# Changing a minibinder against a phage portal protein

The target was a phage portal protein.

Target sequence: MTEELLKEAEVLVEESNEEEIEFDFLKEIELANDAGVTRTVYAPNIVPGRVYRKAISLQYQTRQRMYKNDGKGKYEKDEKGHYIPLEATEESELGLLELQEEFLVEYFNNQFTVEELRNGLDARKYQETLDHAYNSALGNPTVEVKKK

Starting binder sequence: SEEEIREVMDFVIEKLLEEGFSEKKIYFVFKKAAKLLAKYFDDSPSSAFIIFQQFIFRLEELQ

Predicted starting complex, target first:
Amino acid sequence: MTEELLKEAEVLVEESNEEEIEFDFLKEIELANDAGVTRTVYAPNIVPGRVYRKAISLQYQTRQRMYKNDGKGKYEKDEKGHYIPLEATEESELGLLELQEEFLVEYFNNQFTVEELRNGLDARKYQETLDHAYNSALGNPTVEVKKK
Amino acid sequence: SEEEIREVMDFVIEKLLEEGFSEKKIYFVFKKAAKLLAKYFDDSPSSAFIIFQQFIFRLEELQ
Repeated sequence: MTEELLKEAEVLVEESNEEEIEFDFLKEIELANDAGVTRTVYAPNIVPGRVYRKAISLQYQTRQRMYKNDGKGKYEKDEKGHYIPLEATEESELGLLELQEEFLVEYFNNQFTVEELRNGLDARKYQETLDHAYNSALGNPTVEVKKK
Repeated sequence: SEEEIREVMDFVIEKLLEEGFSEKKIYFVFKKAAKLLAKYFDDSPSSAFIIFQQFIFRLEELQ
């Protein structure tokens, strides 16, 4: 398992060295109603600064739940200089999930509620869609991230 | 497991630093590697987003 995964990681690094970076912004989602009938909801044409700021906030709130800290931006390290992970609990994991859900709703300009999202988005692509929204707002690099 | 995840993370980080990748390219690879790790480890609350944050903290530890 680990040896095979390390080989895949090595290939991934080598491919990324030669790979052209693509734009891959989350543009739409499909939400089903109680009858199973789907509708397509489209993301706005831009990511407003309000959404960008919320993506930054999501990043920091996630980190604060992952590592031991003072609640003021300082993270504790052990005697080896390593950050100290917090134990995952059902409450902490569901709380992180809820933050991601709220962000996805904001990314789509509140065209649906968290409840509509929870009931309507296919569970098999749920986490991938949440991650995609975050990456679209903050971190999908562009080849021309300003070839300046 | 967490130990296996850390082993792969360290491998990726060390490779990227040896090759002299730009910071932008390093973060791009972190996102792809986090997706790979999320696929292979079935802790269902662990998402690519969470593993990406782990990569960032680990990079800081190794520098």

All structures and binding changes here were predicted by a computational model, not observed in experiments.

## Step 1: Phe49→Gln

Changing the binder by Phe49→Gln greatly reduced predicted binding. In helix 3, the phenylalanine had rested against target Leu58, Thr62, Gln100 and Tyr134. The variant could not be placed reliably, but a polar amide probably made a poor substitute for that broad hydrophobic ring. The starting design remained the parent sequence.

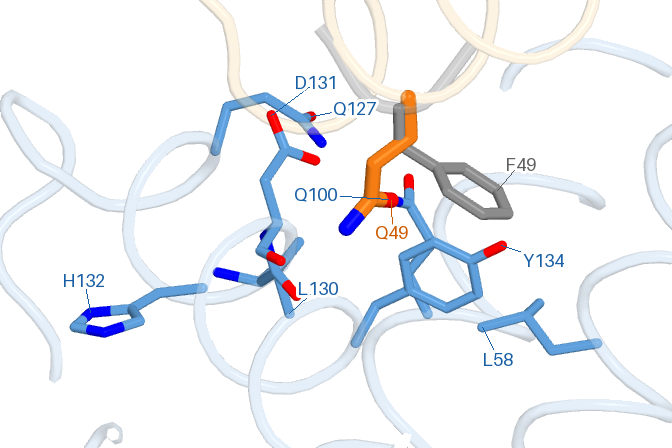
Phe49→Gln laid onto the earlier pose, with the old side chain gray, the new one orange, and target residues including Leu58, Gln100 and Tyr134 blue. Throughout, dashed lines are the polar contacts of just the one model drawn; the discussion ignores those that don't recur across predictions.

## Step 2: Lys24→Trp and Glu61→His

With Lys24→Trp and Glu61→His, the design was less likely to bind, by the model. Lys24 in helix 2 had touched target Pro141, while Glu61 in helix 3 had met target His82 and hydrogen-bonded to the backbone of target Tyr83. The new pose was uncertain, and neither change could be singled out. Both were dropped.

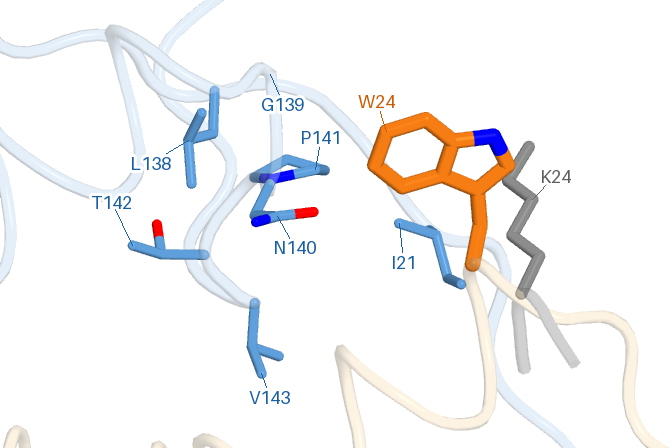
Lys24→Trp beside target Ile21, Asn140 and Pro141.

## Step 3: Phe21→Met, Lys31→Gln and Ile56→Lys

Together, Phe21→Met, Lys31→Gln and Ile56→Lys were predicted to boost binding. Lys31 in helix 2 had leaned on target Asn135; glutamine hydrogen-bonded to the backbone of target Pro141 and touched target Val143. In helix 3, Ile56 had only grazed the target, whereas the longer, polar lysine hydrogen-bonded to target Gln59 and Tyr134. Met21, in a loop, kept target Asn17 but lost target Val13. The new hydrogen bonds plausibly helped, though no change was tested alone. This became the parent sequence.

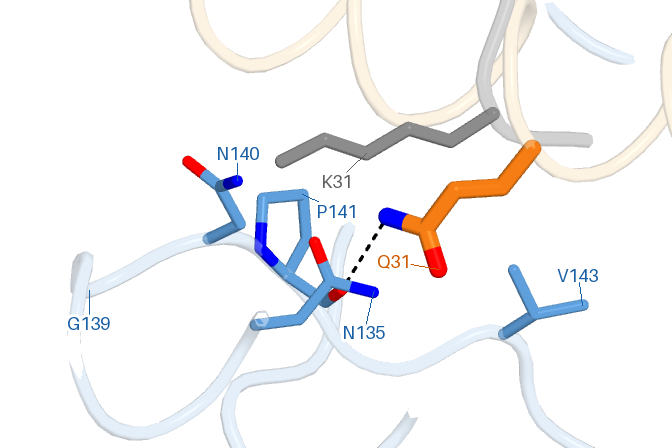
Lys31→Gln with target Asn135, Pro141 and Val143.

## Step 4: Lys25→Thr and Ser46→Gln

Lys25→Thr with Ser46→Gln left predicted binding essentially unchanged. The short threonine in helix 2 lost lysine's hydrogen bonds to the backbone of target Ser16 and Glu19. Meanwhile, Gln46 in helix 3 reached further than serine, touching target Leu96 and bonding to target Gln100 and the target's Glu93 backbone. Gain and loss may have cancelled. The parent sequence stayed.

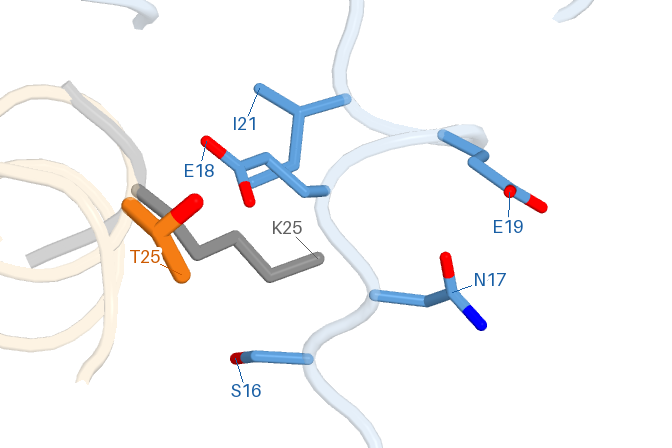
Lys25→Thr near target Ser16, Glu19 and Ile21.

## Step 5: Lys25→Gly, Ala33→Leu and Leu36→Met

The variant carrying Lys25→Gly, Ala33→Leu and Leu36→Met was expected to be a weaker binder and was set aside. Leu33 gained packing against target Ala9 and Leu12, but Met36 lost target Leu5 and Leu12, and Gly25 gave up lysine's hydrogen bonds. Flexible glycine may also have loosened helix 2, which held all three changes.

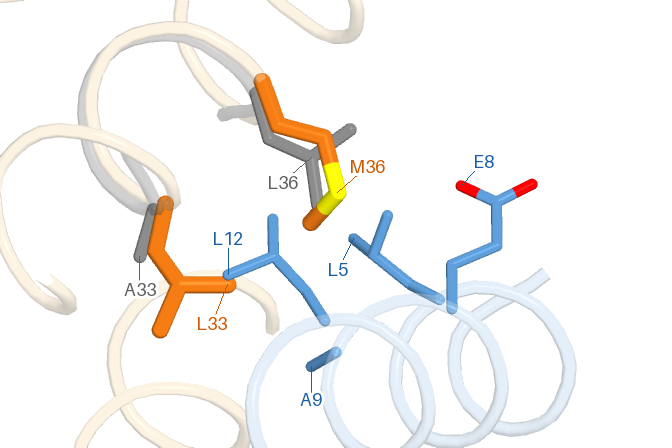
Leu36→Met and Ala33→Leu facing target Leu5, Glu8, Ala9 and Leu12.

## Step 6: Lys32→Ile and Lys56→Asp

Predicted binding fell sharply with Lys32→Ile and Lys56→Asp. Lys32 in helix 2 had formed a salt bridge with target Glu19, and Lys56 had bonded to target Gln59 and Tyr134. No dependable pose emerged, but isoleucine cannot form a salt bridge, and aspartate probably lacked lysine's reach. Neither was kept.

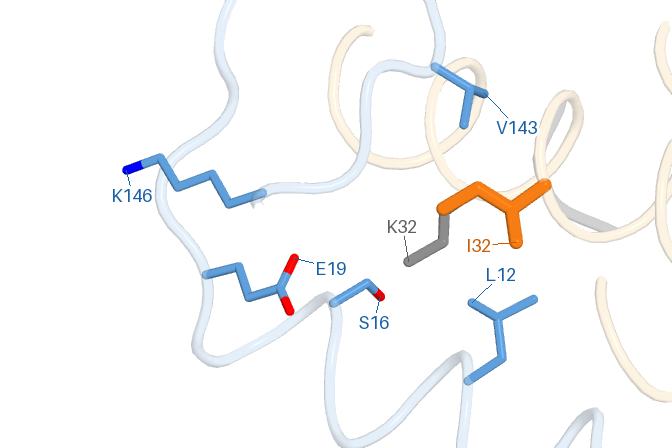
Lys32→Ile among target Leu12, Ser16 and Glu19.

## Step 7: Lys25→Glu, Leu36→Ala and Ser44→Asp

Lys25→Glu, Leu36→Ala and Ser44→Asp made the design far less likely to bind, by the model. Glutamate could not donate lysine's hydrogen bonds to the target backbone, and nearby acidic residues may have repelled it. The small Ala36 lost the packing against target Leu5, Glu8 and Leu12, while Asp44, in a loop, found no lasting partner. The parent sequence was retained.

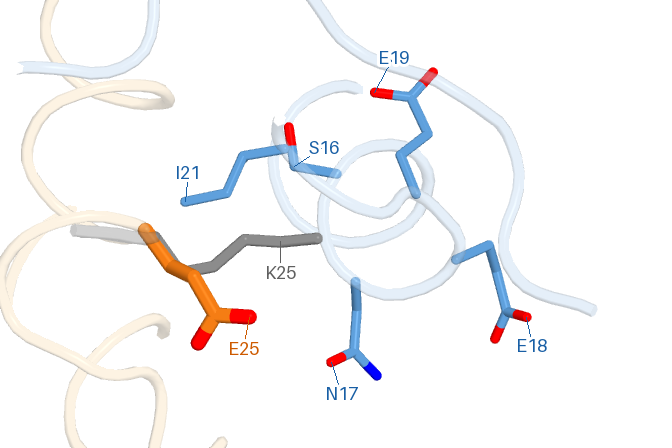
Lys25→Glu near target Ser16, Glu18 and Glu19.

## Step 8: Phe28→Tyr

Phe28→Tyr improved predicted binding. The ring in helix 2 still lay against target Pro141 and Val143, but now also met target Ser16, Glu19 and Ile21. Its added hydroxyl hydrogen-bonded to target Glu19. Tyrosine probably suited this mixed surface because it supplied a polar partner without sacrificing aromatic packing. The change joined the parent sequence.

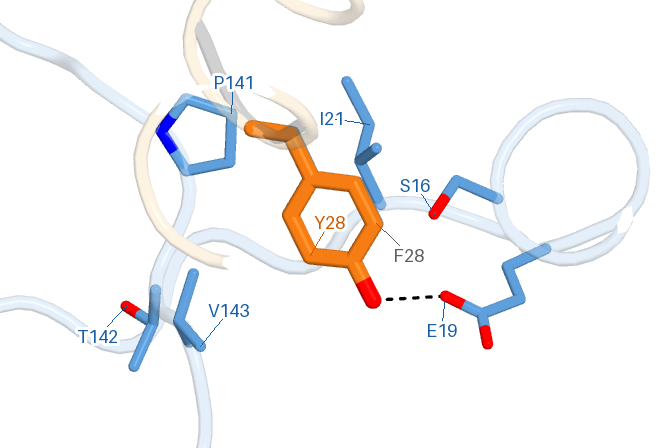
Phe28→Tyr amid target Glu19, Ile21, Pro141 and Val143.

## Step 9: Tyr27→Met and Ser46→Gln

Tyr27→Met and Ser46→Gln were expected to give a stronger binder, and both were carried forward. Met27 in helix 2 touched target Asn140, as tyrosine had. Gln46 again reached target Leu96 and bonded to the backbone of target Glu93, this time with binder Lys25 intact. That fitted the trade-off suggested in step 4, although Met27 could also have contributed.

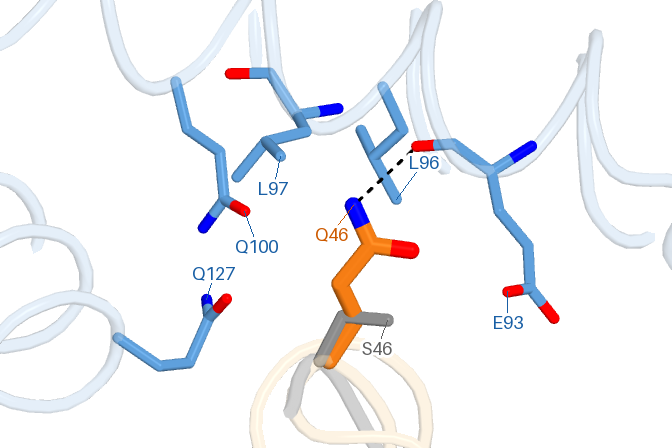
Ser46→Gln with target Glu93, Leu96 and Gln100.

## Step 10: Val12→Pro, Lys24→Arg and Gln54→Phe

The combination of Val12→Pro, Lys24→Arg and Gln54→Phe was predicted to diminish binding greatly and was discarded. Pro12 lost valine's contact with target Val13 and, lacking a backbone amide hydrogen, may have disrupted helix 1. Arg24 kept target Phe23 but lost target Pro141 and the bond to the target's Gly139 backbone. Phe54 in helix 3 only skimmed target Met66, where glutamine had packed.

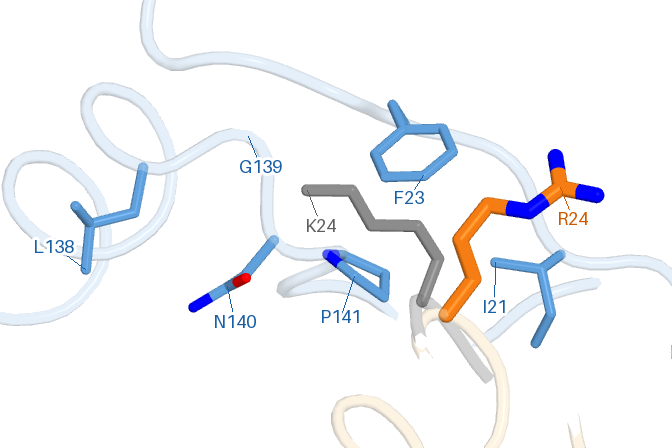
Lys24→Arg beside target Phe23, Gly139 and Pro141.

## Step 11: Lys25→Tyr and Tyr28→Trp

Predicted binding was reduced by Lys25→Tyr and Tyr28→Trp. Both new rings touched target Ile21, but Tyr25 lost lysine's bonds to the target backbone, and Trp28 lost target Val143 and the hydrogen bond to target Glu19. Extra bulk apparently could not replace those interactions, and the parent sequence stood.

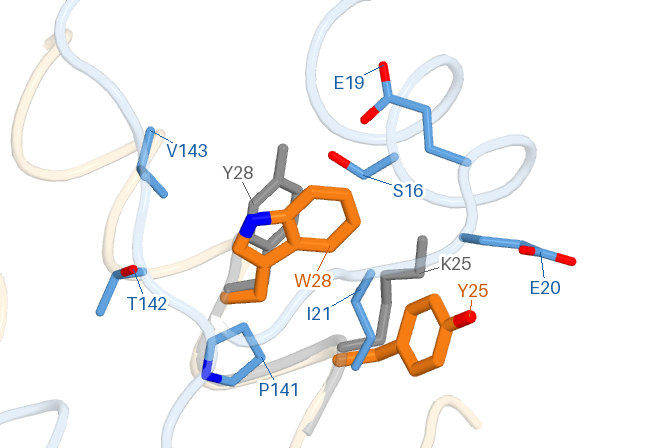
Tyr28→Trp and Lys25→Tyr with target Glu19, Ile21 and Pro141.

## Step 12: Ile50→Ala

After Ile50→Ala, the design was expected to be a weaker binder. Isoleucine in helix 3 had spanned target Met66 and Leu96, whereas alanine reached only the methionine. Binder Gln46 also lost its contact with target Leu96. A methyl group seemed too small for this hydrophobic patch, and isoleucine stayed.

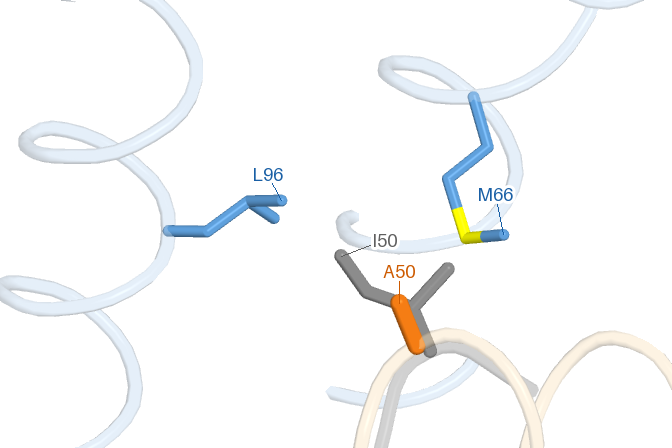
Ile50→Ala opposite target Met66 and Leu96.

## Step 13: Lys15→Arg and Glu19→Arg

With Lys15→Arg and Glu19→Arg, the design was about as likely to bind, by the model. In binder helix 1, Lys15 had rested on target Val13 and Glu19 had hydrogen-bonded to target Asn17. Both arginines merely brushed the target, suggesting that the old contacts mattered little. Neither was adopted.

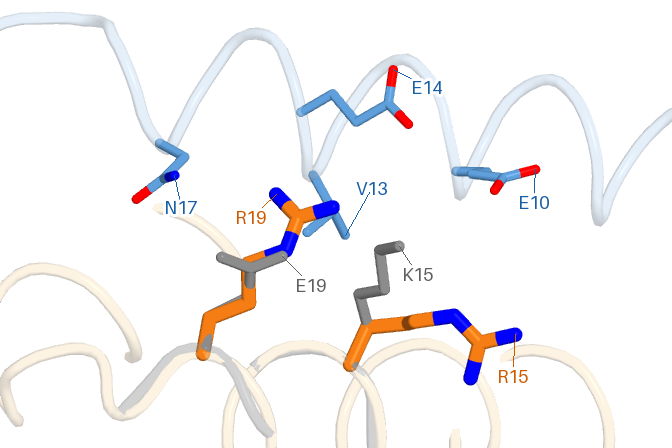
Binder Lys15→Arg and Glu19→Arg near target Val13, Glu14 and Asn17.

## Step 14: Glu19→Gly and Phe49→Met

Glu19→Gly and Phe49→Met were predicted to diminish binding and were not kept. Binder Gly19 lost the bond to target Asn17. Met49 retained target Tyr134 but lost target Leu58, Thr62, Gln100 and Asp131. Given steps 1 and 13, the missing ring was the likelier cause, though glycine may also have destabilized helix 1.

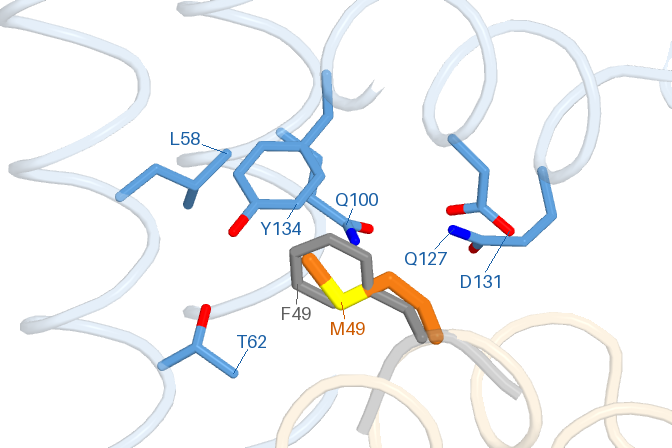
Phe49→Met among target Leu58, Thr62 and Tyr134.

## Step 15: Ile50→Leu

Ile50→Leu made no appreciable difference to predicted binding. Like isoleucine, and unlike alanine, leucine reached both target Met66 and Leu96, so hydrophobic size seemed to matter more than branching. The parent sequence kept isoleucine.

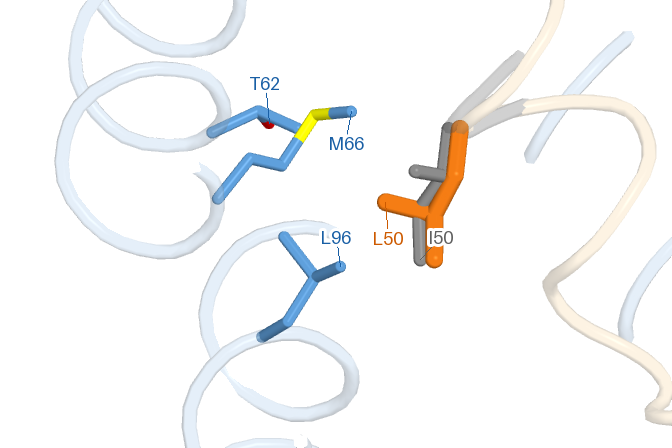
Ile50→Leu with target Met66 and Leu96.

## Step 16: Glu19→Leu, Val29→Thr and Gln54→Met

Glu19→Leu, Val29→Thr and Gln54→Met made the design more likely to bind, by the model. Binder Leu19 replaced a hydrogen bond to target Asn17 with packing. Thr29 in helix 2 settled against target Val13 and Ser16, which valine had scarcely reached, and binder Met21 gained the same partners. Met54 kept the contact with target Met66. Closer packing may explain the gain, but the credit could not be divided. All three entered the parent sequence.

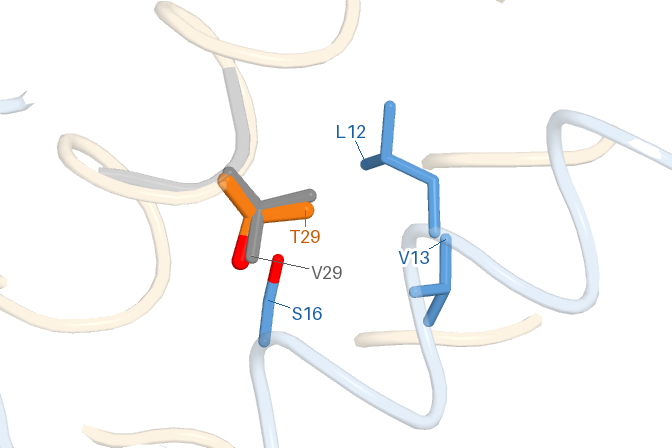
Val29→Thr facing target Leu12, Val13 and Ser16.

## Step 17: Arg6→Phe, Ala33→Gly and Phe52→Arg

Arg6→Phe, Ala33→Gly and Phe52→Arg were expected to yield a much weaker binder and were dropped. Phe6 in helix 1 kept target His82 and added target Pro85. Gly33, like alanine, hardly met target Leu12, but may have weakened helix 2. Arg52 in helix 3 traded packing against target Tyr134 for bonds to target Asn135 and the target's Pro141 backbone. Binder Gln31 lost those same bonds, so arginine may simply have displaced it.

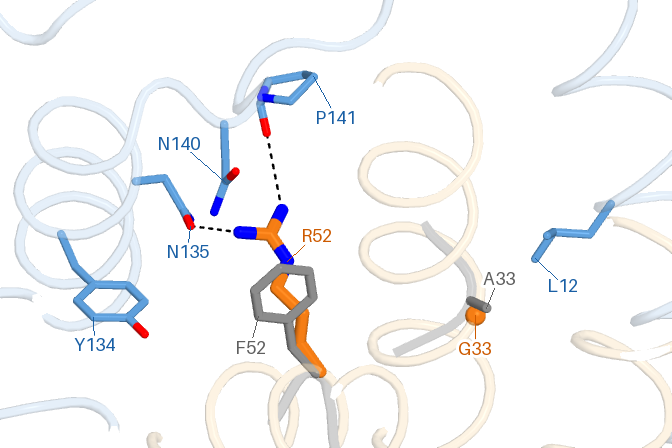
Phe52→Arg and Ala33→Gly with target Leu12, Tyr134, Asn135 and Pro141.

## The resulting design

The best design came from step 16 and was far more likely to bind than the start, by the model. It carried Glu19→Leu, Phe21→Met, Tyr27→Met, Phe28→Tyr, Val29→Thr, Lys31→Gln, Ser46→Gln, Gln54→Met and Ile56→Lys.

Final sequence: SEEEIREVMDFVIEKLLELGMSEKKIMYTFQKAAKLLAKYFDDSPQSAFIIFQMFKFRLEELQ

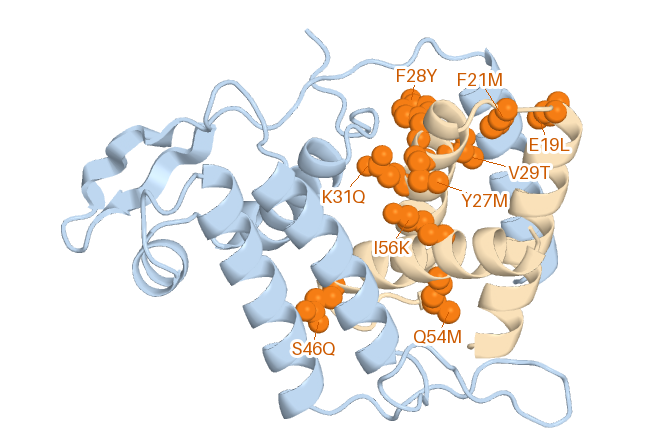
The whole final complex, with the target pale blue, the binder pale orange and the changed side chains as orange spheres.

## What this target wants from a binder

Single changes gave the clearest lessons. The predictions favored phenylalanine at binder position 49 against target Leu58 and Tyr134, tyrosine at 28 bonding to target Glu19, and isoleucine or leucine at 50 across target Met66 and Leu96.

Grouped changes more tentatively favored the binder's Leu36 and Phe52 for hydrophobic packing, Lys32 for its salt bridge, and Lys24, Lys25, Gln31, Gln46 and Lys56 as long hydrogen-bond donors, mostly to the target backbone. Binder Leu19, Thr29 and Met54 were favored as a set.

The predictions argued against removing the ring at binder position 49 or shrinking 50. Less directly, they disfavored alanine at 36, tryptophan at 28, acidic side chains at 25 or 56, and glycine or proline within the helices.